The target was a TerB family tellurite resistance protein from Myxococcales.

Target sequence: MSNDNSLVDALAFLYVTFGQATDGTLTADEMRTLAEKLGKRAPELSLEQLGQVLRSTVTAYKGVGSREEKIERAQQHAAVLRDSVDEGMRQAIINDLSAIAAADGEVSDQEQAFIARTAQTLGVALPS

Starting nanobody, numbered sequentially along the chain: QVQLVESGGGSAQPGGSLRLSCAVSGSSFSTYVMGWFRQAPGKQRELVARIRIGTGTTNYADSVKGRFTISRDNGWNTVYLQSNSLKPEDSAVYYCNVAVLRLEDFGPYDYWGQGTQVTVSS

Modelled complex:
């Protein structure tokens, strides 16, 4: 399993894209959940390091052009994760996206579609 | 922007209990670490207990292990310190501390409460 900064960067981009591209902006509840899940996946990071990953991720995300390009870039990261981490971690990623979507209530059709596409890319089943 | 309000301090008898609370309010931030420090007169401020978001990992000072328990609400807006089996040596001003990421820049920031007095009579 890859445990370097590229893993955390891929997770961060995937999670930020999910929150920003599906319904426009991350809410405080979604951001709190996102930070919690990233911190859990990378327990060795200090608060400063986690903040730096998030800042660089948002910068990279804003530098990508259209919404469609952002989503495609996120799926490229998902494919790298598929090839880099075991099935348990791939399932955990889908569970994280579901938790982020649920943080402020209802899951939108766009959020559900993103989760479904990401599960297909990762080669894992959606939670029932 | 971030405000911390401690409550629950006061006087206790040896062997008694107090529950300290710290409410975190404000906008545009996400908490990462929440905890309690204390400072007795003439002494340096010391860590009592802290809890990390994500992992839920807790750390306690040796002097309070087994007697104090840190916890938080589901939204990470409030952190608690259940202080049991209190001793005169526990008398101090207790400070809430939170480390956050602000949503505007994801920069790390530390915030401290004003402090709440705990006095355990001899």
């Amino acid at each position: 399993m890859s445990n370097d900064n590229s893993l955390v960067d891929a997770l961060a981009f995937l999670y930020v894209t999910f929150g920003q591209a599906t319904d426009g902006t991350l809410t405080a509840d979604e951001m709190r959940t996102l930070a919690e899940k990233l911190g859990k996946r990378a327990p060795e990071l200090s608060l400063e390091q986690l903040g730096q990953v998030l800042r660089s991720t948002v910068t990279a995300y804003k530098g990508v052009g259209s919404r469609e390009e952002k989503i495609e870039r996120a799926q490229q990261h998902a494919a790298v994760l598929r090839d880099s981490v075991d099935e348990g971690m791939r399932q955990a990623i889908i569970n994280d996206l579901s938790a982020i979507a649920a943080a402020d209530g209802e899951v939108s059709d766009q959020e559900q579609a993103f989760i479904a596409r990401t599960a297909q890319t990762l080669g894992v089943a959606l939670p029932s | 922007q971030v405000q911390l309000v401690e409550s629950g301090g006061g006087s206790a008898q040896p062997g008694g209990s107090l529950r300290l609370s710290c409410a975190v309010s404000g906008s545009s931030f996400s908490t990462y670490v929440m905890g309690w420090f204390r400072q007795a007169p003439g002494k340096q401020r010391e860590l009592v207990a802290r809890i990390r978001i994500g992992t839920g990992t807790t750390n306690y000072a040796d002097s309070v292990k087994g007697r104090f328990t840190i916890s938080r609400d589901n939204g990470w807006n409030t952190v608690y310190l259940q202080s049991n089996s209190l001793k005169p040596e526990d008398s101090a001003v207790y400070y809430c501390n939170v480390a956050v990421l602000r949503l505007e820049d994801f920069g790390p920031y530390d915030y401290w409460g004003q402090g709440t007095q705990v006095t355990v009579s001899s």

All structures and binding outcomes here are in silico predictions, drawn from a model's assessment of the interface rather than from measurement.

The first variant was Ser30Gly + Gly107Glu. In the starting nanobody, Ser30 of CDR1 grazed target Arg32 and Ala35, and Gly107 of CDR3 grazed target Arg55. Predicted affinity was higher, and the variant became the working design. Gly30 remained at the margin, near target Arg32 and Glu36, while Glu107 packed against Arg55 and formed a salt bridge with it. This charge pairing was the likelier source of the gain, although the two substitutions were not tested separately.

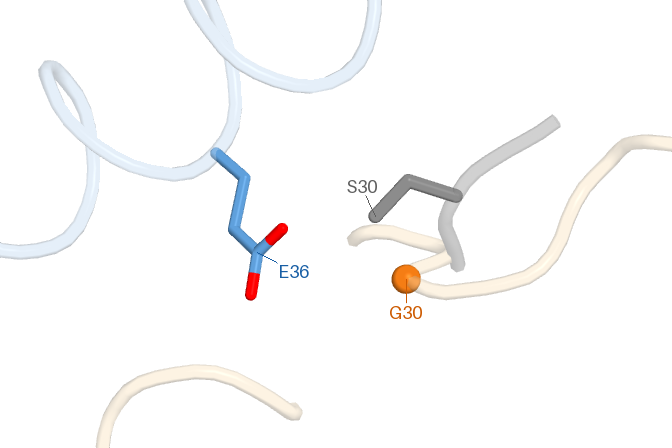
Ser30Gly near target Glu36, with the old binder overlaid on the new pose; in close-ups the old side chain is gray, the new one orange and target residues blue. Dashes in these pictures mark polar contacts in a single prediction; only those that persist from model to model count as bonds in the text.

Phe106Trp enlarged a CDR3 residue that packed against target Met31, Gly51, Leu54 and Arg55 and made a backbone hydrogen bond to Arg55. The variant scored about level with the working design and was not adopted. Trp106 kept Met31, Leu54 and the hydrogen bond but exchanged its packing on Gly51 and Arg55 for Ala35, and binder Thr31 gained contact with target Leu50. The site apparently accommodated a larger aromatic ring, with gains and losses offsetting each other.

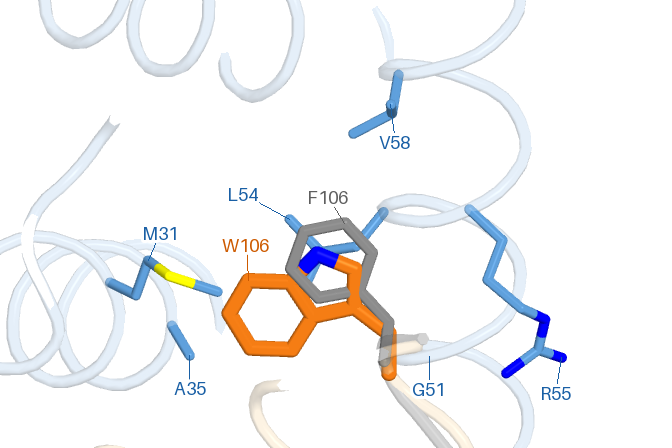
Phe106Trp with target Met31, Ala35, Gly51, Leu54, Arg55 and Val58.

Leu103, also in CDR3, lay against target Ala28 and Met31. Its replacement in Leu103Phe gave a poorer predicted binder. Phe103 lost Ala28 and only brushed Met31, suggesting that the flat, rigid ring fitted this patch less well than the branched leucine side chain.

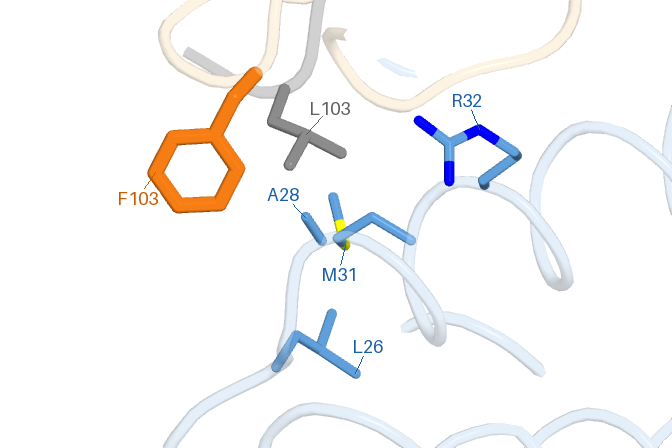
Leu103Phe with target Leu26, Ala28, Met31 and Arg32.

Ala99Trp altered a CDR3 position that made only marginal contact with target Leu47. Predicted affinity was far lower, and no reliable binding pose was obtained. New contacts could therefore not be assigned, but the indole may have been too bulky for the space between the loop and Leu47.

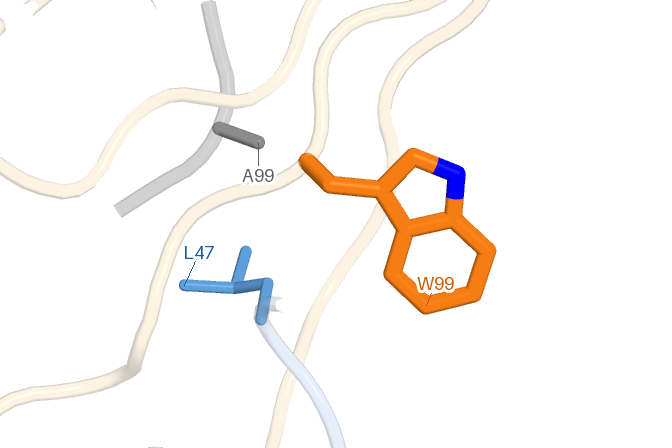
Ala99Trp beside target Leu47.

Thr31Val replaced a CDR1 residue that had no consistent contact with the target. The substitution was predicted to stabilize the complex and was carried forward. Val31 packed against target Ala35 and Leu47, and binder Ser28 gained packing on target Arg32. Valine resembles threonine in shape but has a methyl group in place of the hydroxyl, which probably suited the nonpolar surface presented by the two target helices.

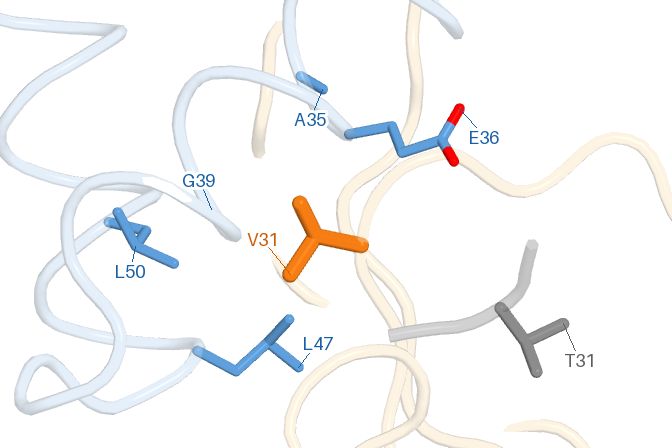
Thr31Val with target Ala35, Glu36, Gly39, Leu47 and Leu50, the old binder overlaid on the new pose.

Arg52Ser + Leu101Asp changed two loops at once. Arg52 of CDR2 had hydrogen-bonded to the backbone of target Gly39, Pro43 and Leu45, and Leu101 of CDR3 had packed against target Leu47, Leu50 and Gly51. The variant scored far below the working design and could not be placed dependably on the target. Serine was probably too short to reach those backbone groups, and aspartate would have brought a charge onto a hydrophobic patch. Either change could have accounted for the loss.

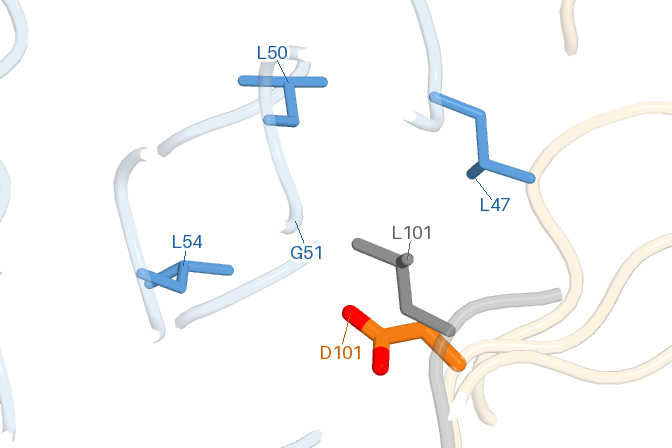
Leu101Asp with target Leu47, Leu50, Gly51 and Leu54, the variant overlaid on the earlier pose.

In Gly30Ala + Tyr32Arg, both original CDR1 residues were peripheral, with Gly30 lightly touching target Arg32 and Glu36, and Tyr32 lightly touching target Leu47. Predicted affinity was lower. The new binder arginine hydrogen-bonded to the backbone of target Leu45 and packed against Leu47 and Leu50, while Ala30 remained marginal. Binder Ser28, however, lost both its backbone hydrogen bond and its packing with target Arg32. A shift of CDR1, or the cost of a charge beside two leucines, may have outweighed the added contacts.

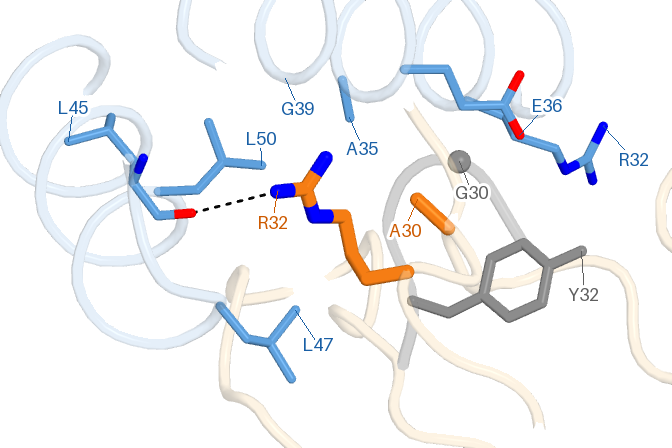
Gly30Ala + Tyr32Arg with target Arg32, Ala35, Glu36, Leu45, Leu47 and Leu50.

Thr55Ser + Phe106Val shortened two side chains. Thr55 of CDR2 had rested on target Pro43, and Phe106 had packed against target Met31 and Leu54 while its backbone bonded to Arg55. The pair was predicted to destabilize the complex greatly, and the binding geometry was left undefined. Valine probably could not span the surface covered by the aromatic ring, though the loss of the threonine methyl may also have contributed.

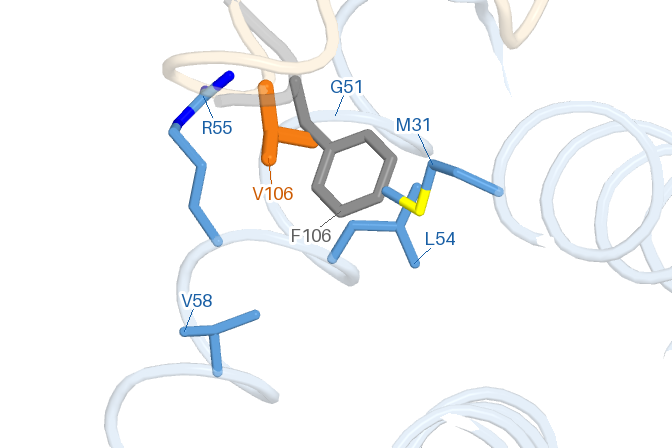
Phe106Val with target Met31, Gly51, Leu54, Arg55 and Val58.

Gly30Tyr + Leu103Trp introduced aromatic residues where Gly30 had skimmed target Arg32 and Glu36 and Leu103 had packed against target Met31 and Arg32. The result was a poorer predicted binder. Tyr30 packed against target Ala35, Glu36 and Leu50, and Trp103 retained the partners of the leucine. Binder Tyr32 gained contacts with target Leu45 and Leu47, as did binder Trp76 with target Arg32. However, binder Ser28 lost its hold on target Arg32, and binder Val31 left target Ala35. The added bulk may have displaced CDR1 from a more favorable position.

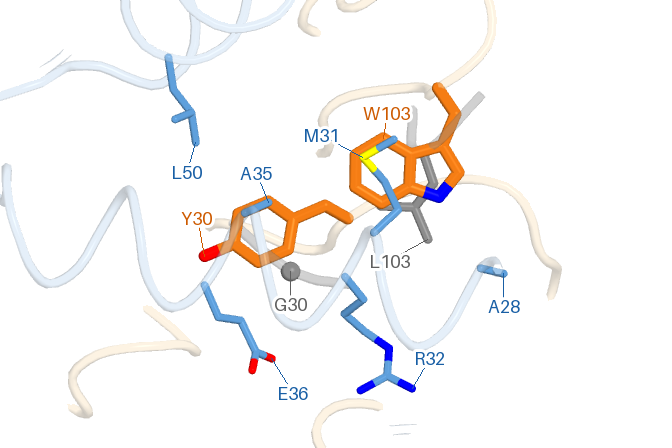
Gly30Tyr + Leu103Trp with target Ala28, Met31, Arg32, Ala35, Glu36 and Leu50.

Thr57Ile + Glu104Asp involved one CDR2 and one CDR3 residue, neither in steady contact with the target. This variant scored above the working design and replaced it. Ile57 packed against target Pro43, while Asp104 still had no stable partner. Binder Phe106 gained packing on target Gly51 and Arg55, whereas Leu101 lost target Leu47 and Glu107 kept only its salt bridge to Arg55. Nonpolar cover of the proline ring was a plausible reason for the gain, but an indirect effect of Asp104 on CDR3 could not be excluded.

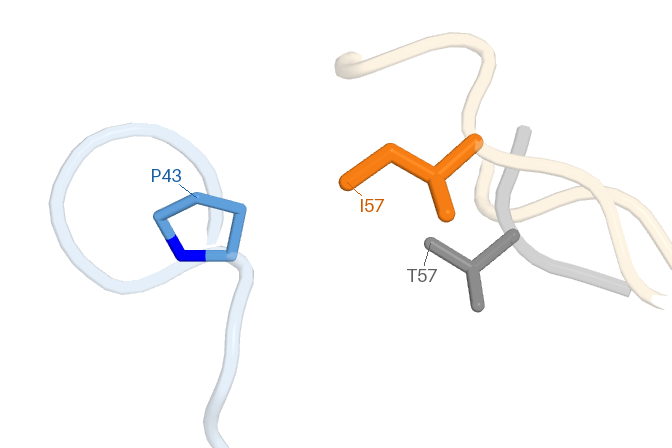
Thr57Ile beside target Pro43.

Tyr32Asp exchanged the CDR1 tyrosine, which only grazed target Leu47, for a short acidic residue. Predicted affinity fell sharply. Asp32 made no steady target contact, binder Ser28 lost its packing on target Arg32, and binder Leu101 regained target Leu47. These small changes did not explain the size of the drop. The tyrosine may have supported the neighboring loops, or a charge may have been unfavorable near Leu47, and either reading was compatible with the earlier arginine variant.

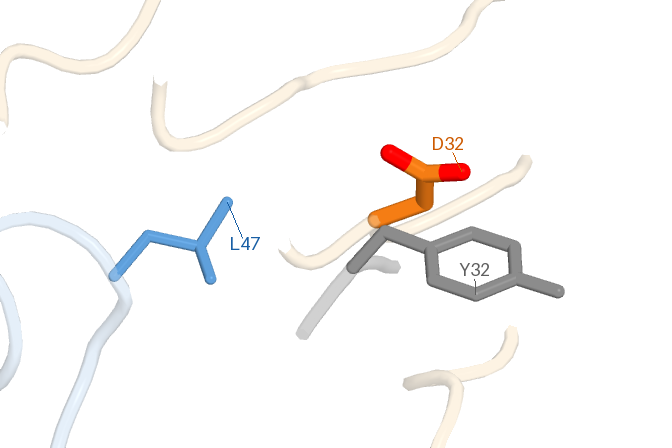
Tyr32Asp beside target Leu47.

Val31Ala + Phe106Leu reduced two hydrophobic residues. Val31 had packed against target Ala35 and Leu47, and Phe106 against target Met31, Gly51, Leu54 and Arg55. The variant scored below the working design. Ala31 made only glancing contacts, and Leu106 kept Leu54, Arg55 and the backbone hydrogen bond but lost Met31 and Gly51. Binder Pro108 picked up target Leu47. Both smaller side chains probably left nonpolar surface uncovered, although their separate costs were not resolved.

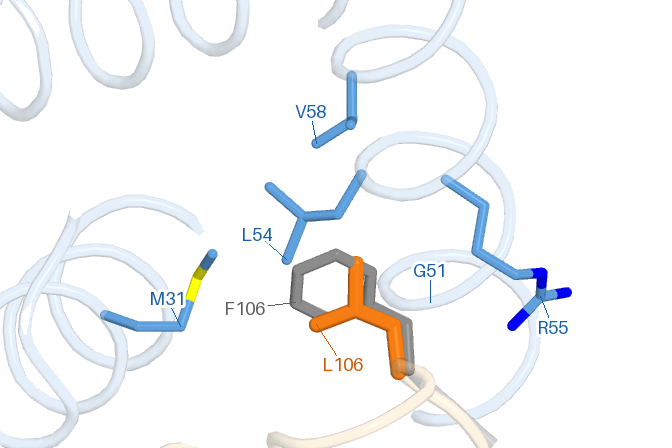
Phe106Leu with target Met31, Gly51, Leu54, Arg55 and Val58.

Arg52Ile + Thr55Val acted on CDR2, where Arg52 hydrogen-bonded to the backbone of target Gly39 and Leu45 and Thr55 packed against target Pro43. It was a much poorer predicted binder, with no well-defined pose. An isoleucine side chain cannot donate hydrogen bonds, so loss of the arginine's backbone contacts seemed a likelier cause than the shape-preserving change at position 55.

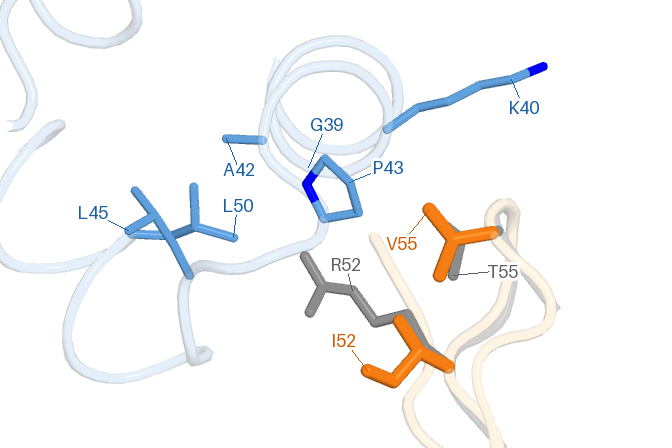
Arg52Ile + Thr55Val with target Gly39, Lys40, Ala42, Pro43, Leu45 and Leu50, the variant overlaid on the earlier pose.

Arg52Asn + Glu107Gly replaced the same arginine and returned position 107, whose glutamate formed the salt bridge with target Arg55, to its starting residue. Predicted affinity was much lower. Asn52 found no steady partner, and Gly107 only brushed Arg55. Binder Val31 and Phe106 gained some packing, while Ser28, Leu101 and Leu103 lost some. Asparagine can donate hydrogen bonds but apparently lacked the necessary reach, and the missing salt bridge may have added to the loss.

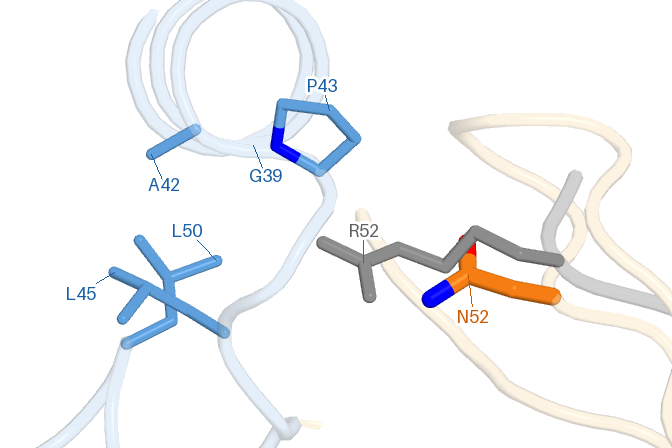
Arg52Asn with target Gly39, Ala42, Pro43, Leu45 and Leu50.

Arg52Leu + Leu101Ser substituted the arginine bonded to target Gly39 and Leu45 together with the leucine packed against target Leu50 and Gly51. The complex was predicted to be strongly destabilized, and no trustworthy pose emerged. The variant probably lost both a polar anchor and a hydrophobic contact. Small, polar and aliphatic replacements of Arg52 had all accompanied large predicted losses, though always alongside a second substitution.

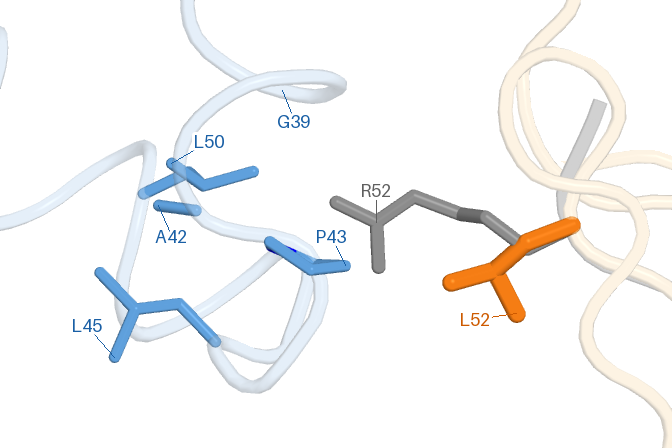
Arg52Leu with target Gly39, Ala42, Pro43, Leu45 and Leu50, the variant overlaid on the earlier pose.

Phe29Arg changed a CDR1 residue that made slight contact with target Arg32. The variant scored below the working design. Arg29 formed a salt bridge with target Glu36 and a hydrogen bond to target Thr33, but also packed against the like-charged target Arg32. Binder Gly30 gained a backbone hydrogen bond to Glu36 and Pro108 reached target Leu47, while Ser28 lost both of its contacts with Arg32. Charge repulsion and rearrangement of CDR1 probably outweighed the new polar interactions.

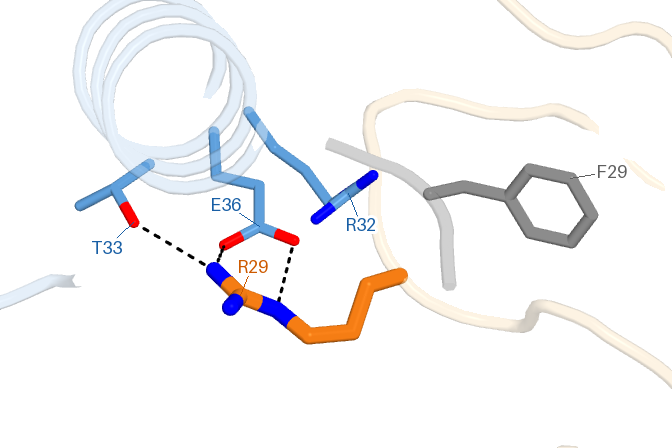
Phe29Arg with target Arg32, Thr33 and Glu36.

The best design overall carried Ser30Gly + Thr31Val + Thr57Ile + Glu104Asp + Gly107Glu. Its predicted affinity was far higher than that of the starting nanobody, and its interface was modelled with confidence.

Final sequence: QVQLVESGGGSAQPGGSLRLSCAVSGSSFGVYVMGWFRQAPGKQRELVARIRIGTGITNYADSVKGRFTISRDNGWNTVYLQSNSLKPEDSAVYYCNVAVLRLDDFEPYDYWGQGTQVTVSS

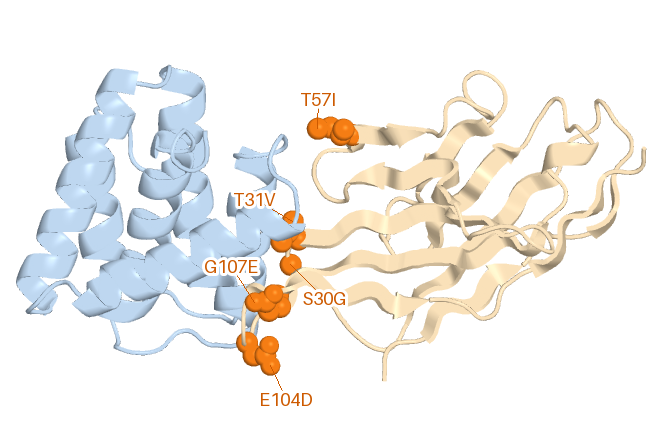
The final complex, with the target in pale blue, the binder in pale orange and side chains that differ from the start as orange spheres.

The predictions favored hydrophobic coverage of the target's helical face, bordered by a few polar contacts. In CDR3, they favored an aromatic residue at 106 over target Met31, Gly51, Leu54 and Arg55, leucine at 101 against Leu50 and Gly51, and leucine at 103 against Met31 and Arg32. An acidic residue at 107 paired with target Arg55, and Pro108 rested on Glu48. In CDR2, the preferred arrangement was a long hydrogen-bond donor, Arg52, reaching the backbone of target Gly39 and Leu45, with Thr55 and the nonpolar Ile57 covering Pro43. In CDR1, it was a compact hydrophobic residue at 31 against target Ala35 and Leu47, with Val33 also on Leu47, glycine at 30, tyrosine at 32, and Ser28 positioned to bond through its backbone to target Arg32.

The predictions disfavored large aromatics at binder positions 99 and 103, charge at 32 and arginine at 29. On the evidence of paired substitutions only, they also disfavored replacing Arg52, making position 101 polar, or shrinking 31 or 106. Additional contacts did not by themselves raise predicted affinity, particularly when they came at the expense of those between binder Ser28 and target Arg32.